# A nanobody at the tryptophan of a DUF1822 protein

A tryptophan on a strand, followed closely by acidic residues and a phenylalanine, marked this site on a DUF1822 family protein from Cyanophyceae. The binder was a 120-residue nanobody. All structures and changes in binding described here came from computation, not measurement.

The target sequence, possibly one domain of the protein: MLVSFSHEQIQLGIKYEPSALVTEHLELCHYQVCGYWDEEDNFYEEITLPSPLSAELAIGAIGVTGKHRWIKLTFDLKADNQDGLNYQEPQKIGELTLTYNENLEFLDENWRLDVSCPLLIAKPQTQD

The starting nanobody: EVQLVESGGGLVQAGGSLRLSCAASGFTIDGARVTWYRQAPGKEREWVAAIRTDGSALYADSVKGRFTISRDNSKNTVYLQMNSLKPEDTAVYYCNVQVKDDDGYWTTYWGQGTQVTVSS

In silico complex, binder last:
């Protein structure tokens, strides 16, 4: 069996704790995004996300494309900015959108990451 | 519907060549972001080559000078020409395509992969 969320786990996450969906997703991908394109078409081989991350549901949308119904959940991702001398507010490092079909099956993920954030370990492609 | 189909893999001796194809249907690859990945048994998937939306190419250091990625919009197909193949190039090769949908989100498509085996 592929490692995936059960229908019940997704339903409970959507109803009661949407941020749990992100936490479980991060565990499955080992806090790494492989092959990230920024808005300027720069390619990053791998971006390592800080652990732990908090996720806050920012946008929930339900819609229909053709005959297919979908659910999109967009989360703000925040990490502690750990300065050993001073506490600072958690820093937003990006967004994650999770897409599900009407049967609550996972369809897609979409990342928007602030690659300039020092809390990310970005492995940039050398220019050729 | 929407499909990505890789082909062109096989068994080849070291120093040989193969040309992989990634044919898309149900969407256009013109202006898409395309990345070839590979995964050997027991290893993590790694990127190999990519084409930006403007058509410029990028290569991993391990394949630079040996592999060439290209896009043929008239055939809606991306190619990976692999020359001077080495046993360490043995892997399943995957085509990854990202296109921007009408809502402004990038949608990712993966092919099922094609096996490349390079014997010493």

Numbering runs sequentially along each chain and follows no antibody scheme. Every mutation was made in the binder, on top of the running best, which was initially the starting design.

At the start, the binder's Arg33 (CDR1), Ala50 and Arg52 (CDR2) lay against that tryptophan, the target's Trp37. The binder's Thr35 and framework Trp47 rested on the target's Phe43.

## The target's Trp37 and Asp41

Arg52 to Gly with Thr53 to Asp, both in CDR2, was predicted to be a roughly neutral change. Arg52 had packed against the target's Trp37 and Asp41 and hydrogen-bonded to the Asp41 backbone, while Thr53 had also bonded to Asp41. Glycine only grazed Trp37, and the new aspartate put like charges together. The pose shifted, however, and the binder's Thr35 and Tyr37 gained hydrogen bonds that may have compensated. Neither mutation was kept.

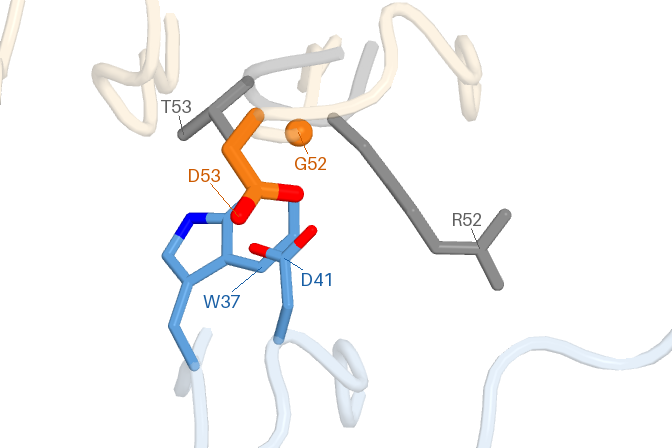
Arg52 to Gly and Thr53 to Asp beside the target's Trp37 and Asp41, with old side chains gray, new ones orange and target residues blue. Dashes in these pictures mark polar contacts in a single prediction; the text goes by what most predictions agree on, which may be fewer bonds.

The binder bearing Val34 to Met in CDR1 and Gln98 to Phe in CDR3 was predicted to engage the target about as tightly as the running best did. Position 34 only brushed the target's Trp37 either way. Phe98 packed against that ring where glutamine had hardly reached it, but the binder's Asp54 came close to the like-charged target Asp41. These effects may have cancelled, and the running best stood.

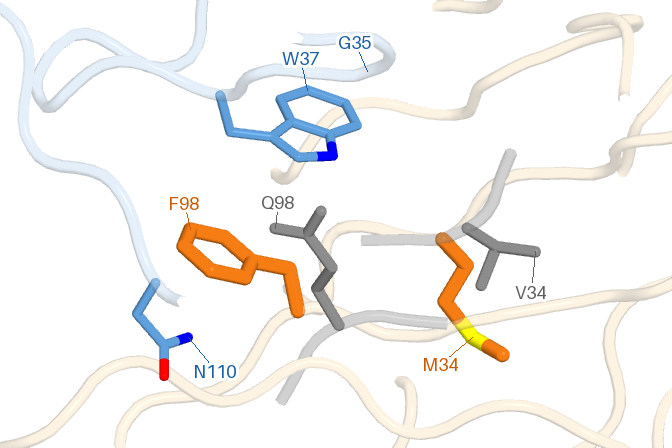
Gln98 to Phe and Val34 to Met, with the target's Gly35, Trp37 and Asn110.

When the binder underwent Arg33 to Lys, its complex was predicted to form less readily. Arginine had lain against the target's Trp37, hydrogen-bonded to the Asp38 backbone and formed a salt bridge with Asp41. The lysine mutant could not be placed reliably and was dropped. Lysine preserved the charge, so the result suggested a need for arginine's flat guanidinium group, which can cover a ring while donating hydrogen bonds in several directions.

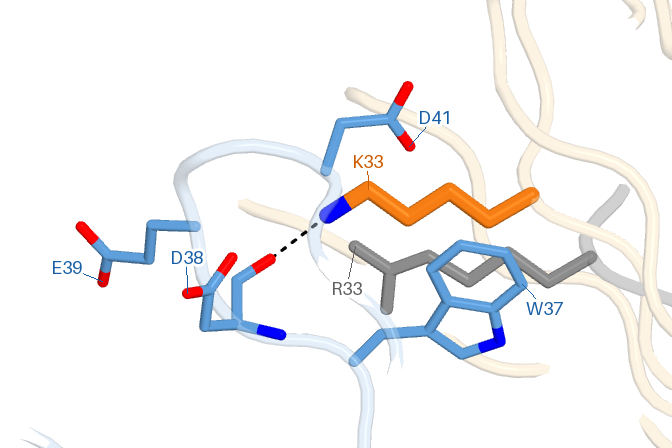
Arg33 to Lys, with the target's Trp37, Asp38, Glu39 and Asp41.

The mutant combining Arg33 to Leu and Thr53 to Ile was expected to bind far less avidly than the running best, and was discarded. Both original side chains had made polar contacts with the target's Asp41, which hydrocarbon side chains cannot supply. No dependable pose emerged, and the loss could not be divided between the mutations.

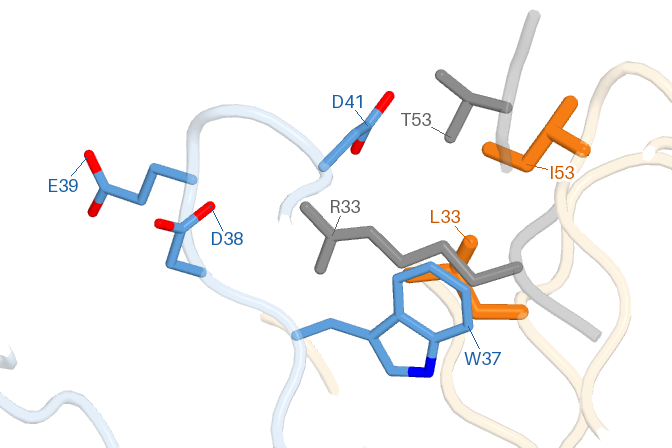
Arg33 to Leu and Thr53 to Ile near the target's Trp37, Asp38, Glu39 and Asp41.

Ala50 to Val, Ile51 to Lys and Arg52 to Ile together gave what was probably a worse binder in the prediction. Ala50 and Arg52 had packed on the target's Trp37, which Ile51 scarcely met. Branched side chains might have crowded the ring, but the mutant's placement was too uncertain to tell. These CDR2 mutations were not retained.

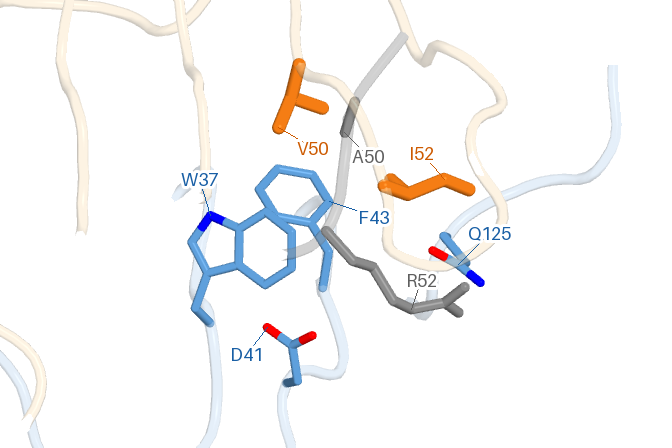
Arg52 to Ile and Ala50 to Val, with the target's Trp37, Asp41, Phe43 and Gln125.

## The target's Gln125 loop and Phe43

The binder bearing Leu58 to Lys and Tyr59 to Gly in CDR2 was predicted to engage the target less tightly than the running best did. Lysine preserved leucine's packing on the target's Gln125 and added a hydrogen bond to the Thr126 backbone, while glycine lost tyrosine's faint contact with Asp128. The pose moved, exchanging several hydrogen bonds. Glycine may have loosened the binder's strand, though this was not isolated, and both mutations were dropped.

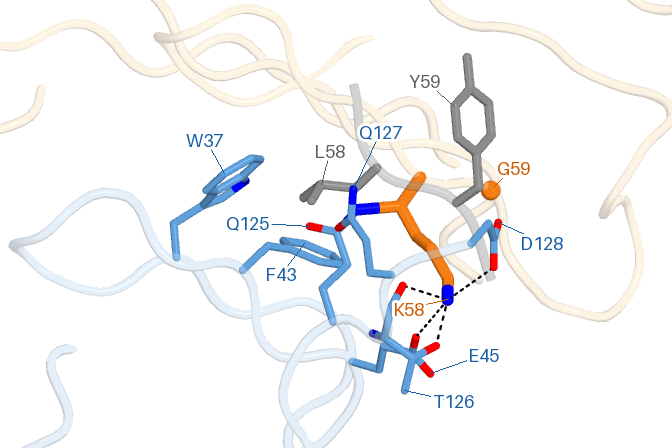
Leu58 to Lys and Tyr59 to Gly, with the target's Trp37, Phe43, Glu45 and Gln125 through Asp128.

When the binder underwent Arg33 to Leu, Leu58 to Pro and Tyr105 to Leu, its complex was predicted to form far less readily. Arg33's polar contacts were no longer possible, and proline, which suits strands poorly, replaced the leucine lying on the target's Gln125. Tyr105, in CDR3, had only skimmed the target's Lys72. No trustworthy pose was available to separate these causes, and the running best remained.

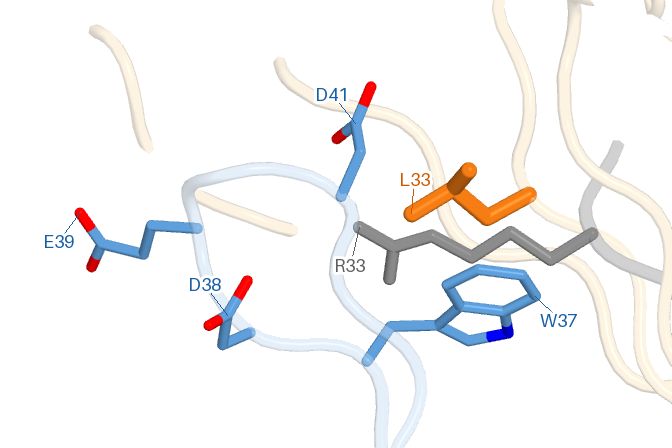
Arg33 to Leu beside the target's Trp37, Asp38, Glu39 and Asp41.

The mutant combining Thr35 to Asp and Tyr105 to Asp was expected to bind far less avidly than the running best. Thr35 had packed against the target's Phe43, whereas Tyr105 had been peripheral. Burying a carboxylate against an aromatic ring is costly, so Asp35 was the likelier cause, although no reliable pose supported that inference. The pair was set aside.

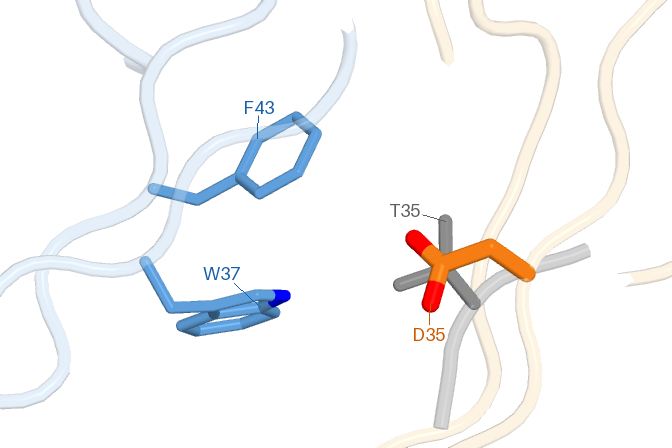
Thr35 to Asp beside the target's Trp37 and Phe43.

## CDR3 and the target's strand around Asp108

Thr108 to Ser, in CDR3, was probably a neutral change according to the prediction. Threonine had just touched the target's Asp108, and serine just touched its Asn110 in a shifted pose. The binder's Thr35 and Glu44 gained hydrogen bonds while its Trp106 lost one. The missing methyl group apparently mattered little, and threonine stayed.

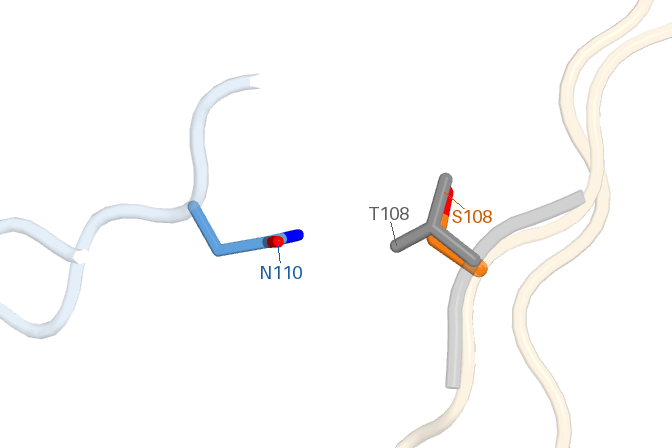
Thr108 to Ser near the target's Asn110, with the old binder laid onto the new pose.

The binder bearing Arg33 to Leu, Thr35 to Asp and Gly104 to Trp was predicted to engage the target far less tightly than the running best did. Gly104, in CDR3, had made no lasting contact. The other mutations removed a positive charge from beside the target's Asp41 and put a negative one at its Phe43, plausibly a poor match for this acidic, aromatic patch. The mutant had no convincing pose and was discarded.

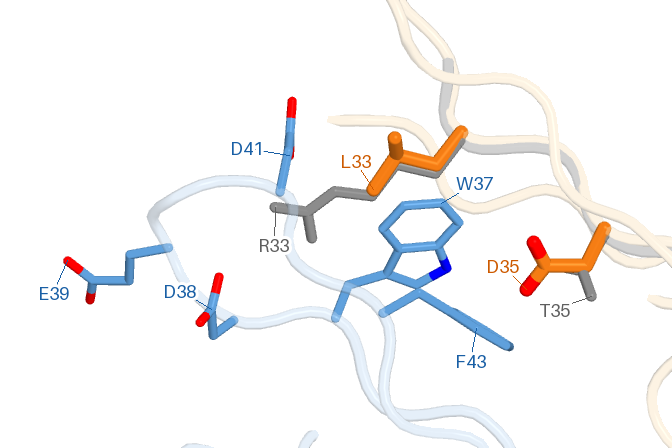
Arg33 to Leu and Thr35 to Asp, laid onto the earlier design's pose, with the target's Trp37, Asp38, Glu39, Asp41 and Phe43.

When the binder underwent Asp103 to Tyr, its complex was predicted to form more readily, and this mutant became the running best. The aspartate had made no stable contact, and tyrosine only grazed the target's Val64 and Thr65. Farther along CDR3, however, Thr108 now hydrogen-bonded to the target's Asp108 through both backbone and side chain. The benefit may have come indirectly, from a better-seated loop or less negative charge near an acidic target.

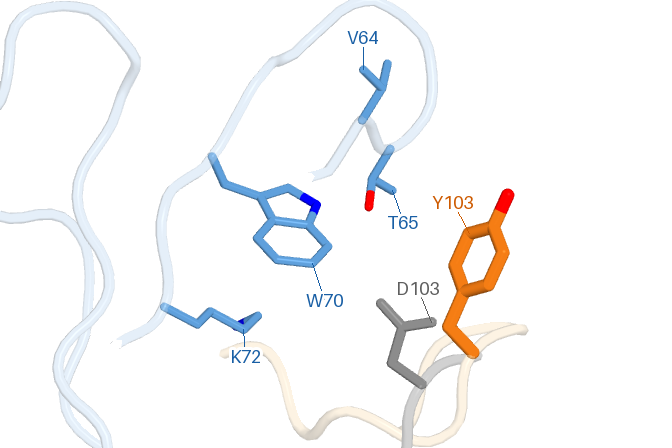
Asp103 to Tyr, with the target's Val64, Thr65, Trp70 and Lys72.

The mutant combining Ala57 to Glu, Tyr105 to Glu and Thr108 to Tyr was expected to bind more avidly than the running best, and replaced it. In CDR2, Glu57 made a backbone hydrogen bond to the target's Gln127, which alanine had only brushed. Position 105 traded packing on the target's Lys72 for a salt bridge with Arg112, and position 108 traded its bonds to Asp108 for packing on Asn110. As the pose shifted, the binder's Thr35 bonded to the target's Trp37, and its Tyr37 to the backbone of the target's Cys34 and Gly35. No single mutation could be credited.

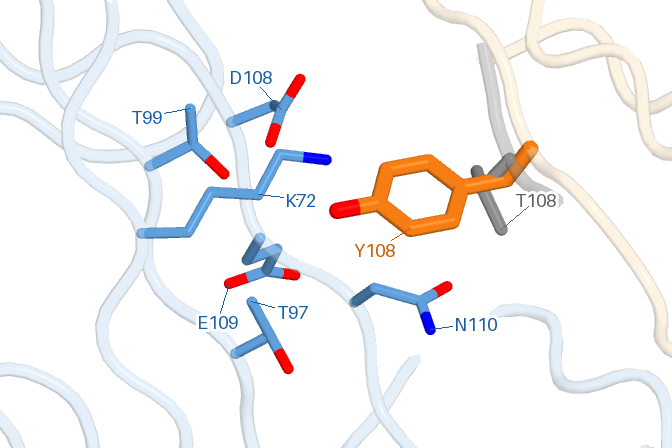
Thr108 to Tyr, with the old binder laid onto the new pose, among the target's Lys72, Thr97, Thr99, Asp108, Glu109 and Asn110.

## CDR1 and CDR2 over the target's aromatic rings

Ala50 to Leu with Trp106 to His was predicted to make a far worse binder, and was not kept. Leucine packed on the target's Trp37 and Phe43 as alanine had, but histidine lost tryptophan's contact with Glu39. The binder's Tyr37 also lost its hydrogen bonds to the target backbone. Extra bulk at position 50 may have pried the surfaces apart, or the smaller ring at 106 may have unsettled CDR3.

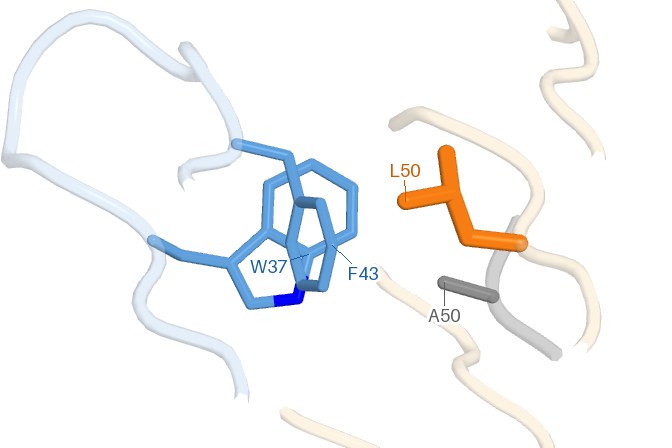
Ala50 to Leu against the target's Trp37 and Phe43.

The binder bearing Val34 to Ala and Ser56 to Thr was predicted to engage the target more tightly than the running best did, and both mutations were carried forward. Position 34 still hardly touched the target's Trp37, and position 56, in CDR2, still had no lasting contact, so direct contacts did not explain the gain. Elsewhere, the binder's Arg52 packed on the target's Asp41 and its Tyr108 bonded to the target's Lys72, perhaps reflecting a small adjustment of the loops.

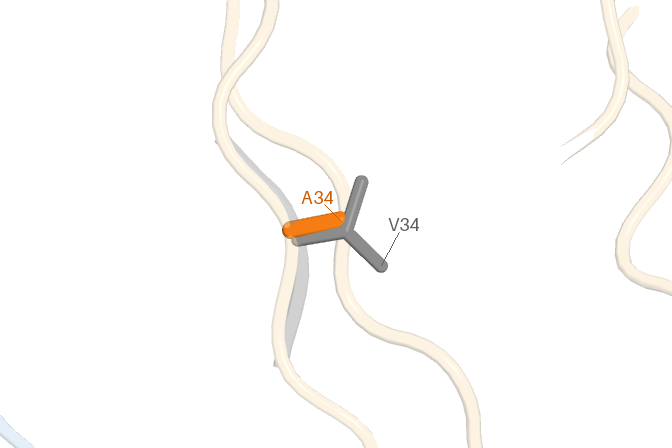
Val34 to Ala, with no target residue close enough to be drawn.

When the binder underwent Arg52 to Phe, its complex was predicted to form about as readily as before. Phenylalanine gave up arginine's contacts with the target's Asp41 but packed on both Trp37 and Phe43. Aromatic packing seemed able to replace the polar contact, and the earlier glycine mutant also suggested a tolerant position. The running best kept its arginine.

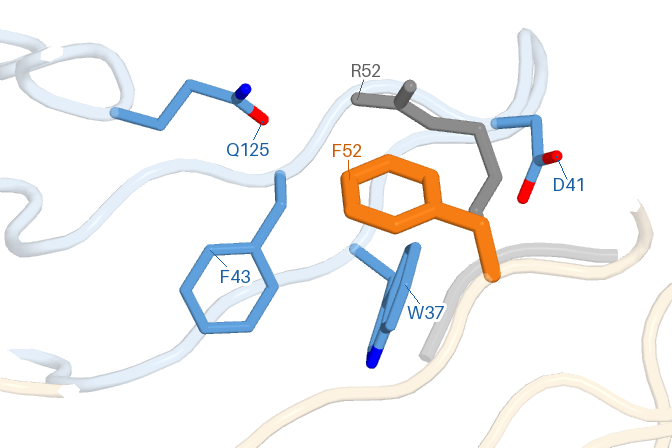
Arg52 to Phe, with the target's Trp37, Asp41, Phe43 and Gln125.

The mutant combining Ala34 to Leu, Ile51 to Arg and Glu57 to Ile was expected to bind far less avidly than the running best, and was dropped. Positions 34 and 51 only skimmed the target's Trp37 before and after, and position 57 had no stable contact in either design. The contacts explained little. Position 51 usually faces a nanobody's core, so a charge there may have disturbed the fold.

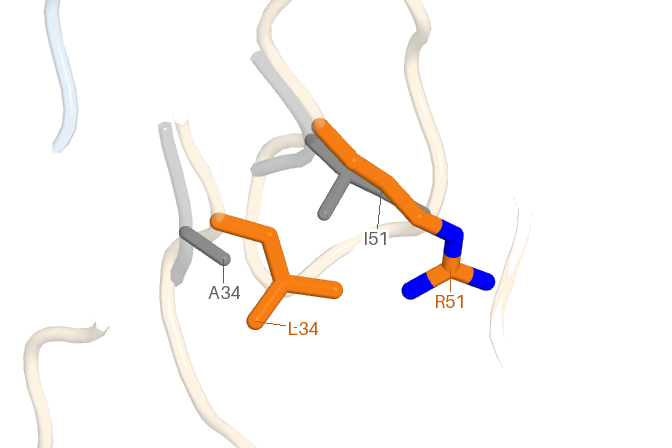
Ala34 to Leu and Ile51 to Arg, with no target residue near enough to be drawn.

Arg33 to Leu on its own was predicted to give a far worse binder, and arginine stayed. Leucine packed against the target's Trp37 and Asp41, but the salt bridge to Asp41 and the hydrogen bond to the Asp38 backbone disappeared. New contacts from the binder's Gln98 and Trp110 did not make up for the loss. Together with the lysine result, this suggested that neither packing nor charge alone could replace arginine.

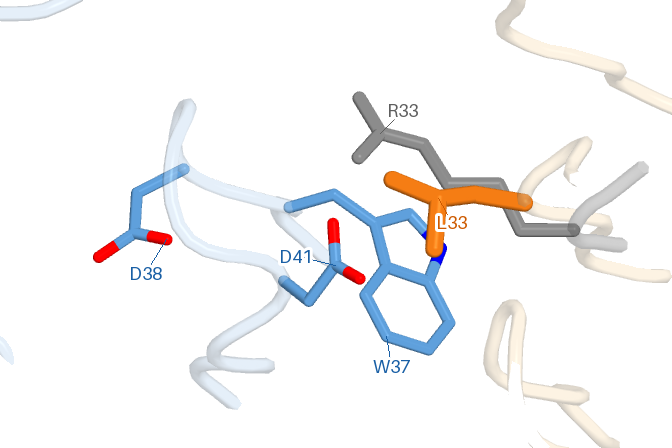
Arg33 to Leu, with the target's Trp37, Asp38 and Asp41.

## The whole interface

The best design carried Val34 to Ala, Ser56 to Thr, Ala57 to Glu, Asp103 to Tyr, Tyr105 to Glu and Thr108 to Tyr. It was predicted to bind far better than the start, with moderate confidence in the modelled interface.

Its sequence: EVQLVESGGGLVQAGGSLRLSCAASGFTIDGARATWYRQAPGKEREWVAAIRTDGTELYADSVKGRFTISRDNSKNTVYLQMNSLKPEDTAVYYCNVQVKDDYGEWTYYWGQGTQVTVSS

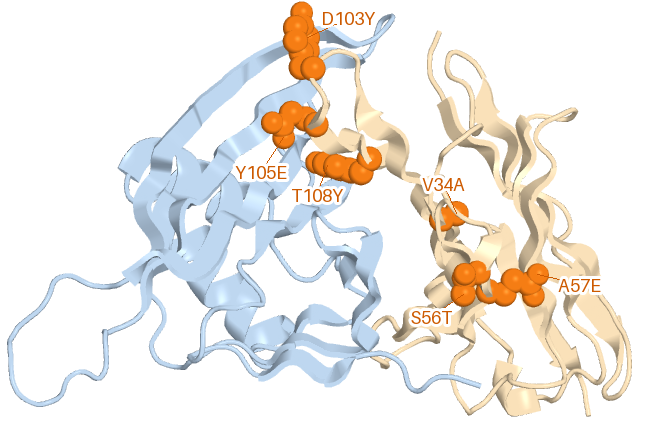
The final complex, with the target pale blue, the binder pale orange and side chains differing from the start as orange spheres.

The predictions most clearly favored arginine at binder position 33, covering the target's Trp37 while bonding to Asp38 and Asp41. Around the target's Trp37 and Phe43, the favored design kept a small, uncharged Thr35 and Ala50 beside the large ring of Trp47, while position 52 accepted arginine or phenylalanine. The binder's Leu58 and Tyr59 held the target's Gln125.

In CDR3, the predictions favored tyrosine over aspartate at 103. They also supported, only as part of a combination, glutamate at 105 facing the target's Arg112 and tyrosine at 108 reaching its Lys72, Asp108 and Asn110.

The clearest things to avoid were lysine and leucine at binder position 33. On weaker evidence from combined mutations, the predictions also disfavored aspartate at 35, larger side chains at 50, positive charge at 51, proline at 58, glycine at 59 and histidine in place of Trp106.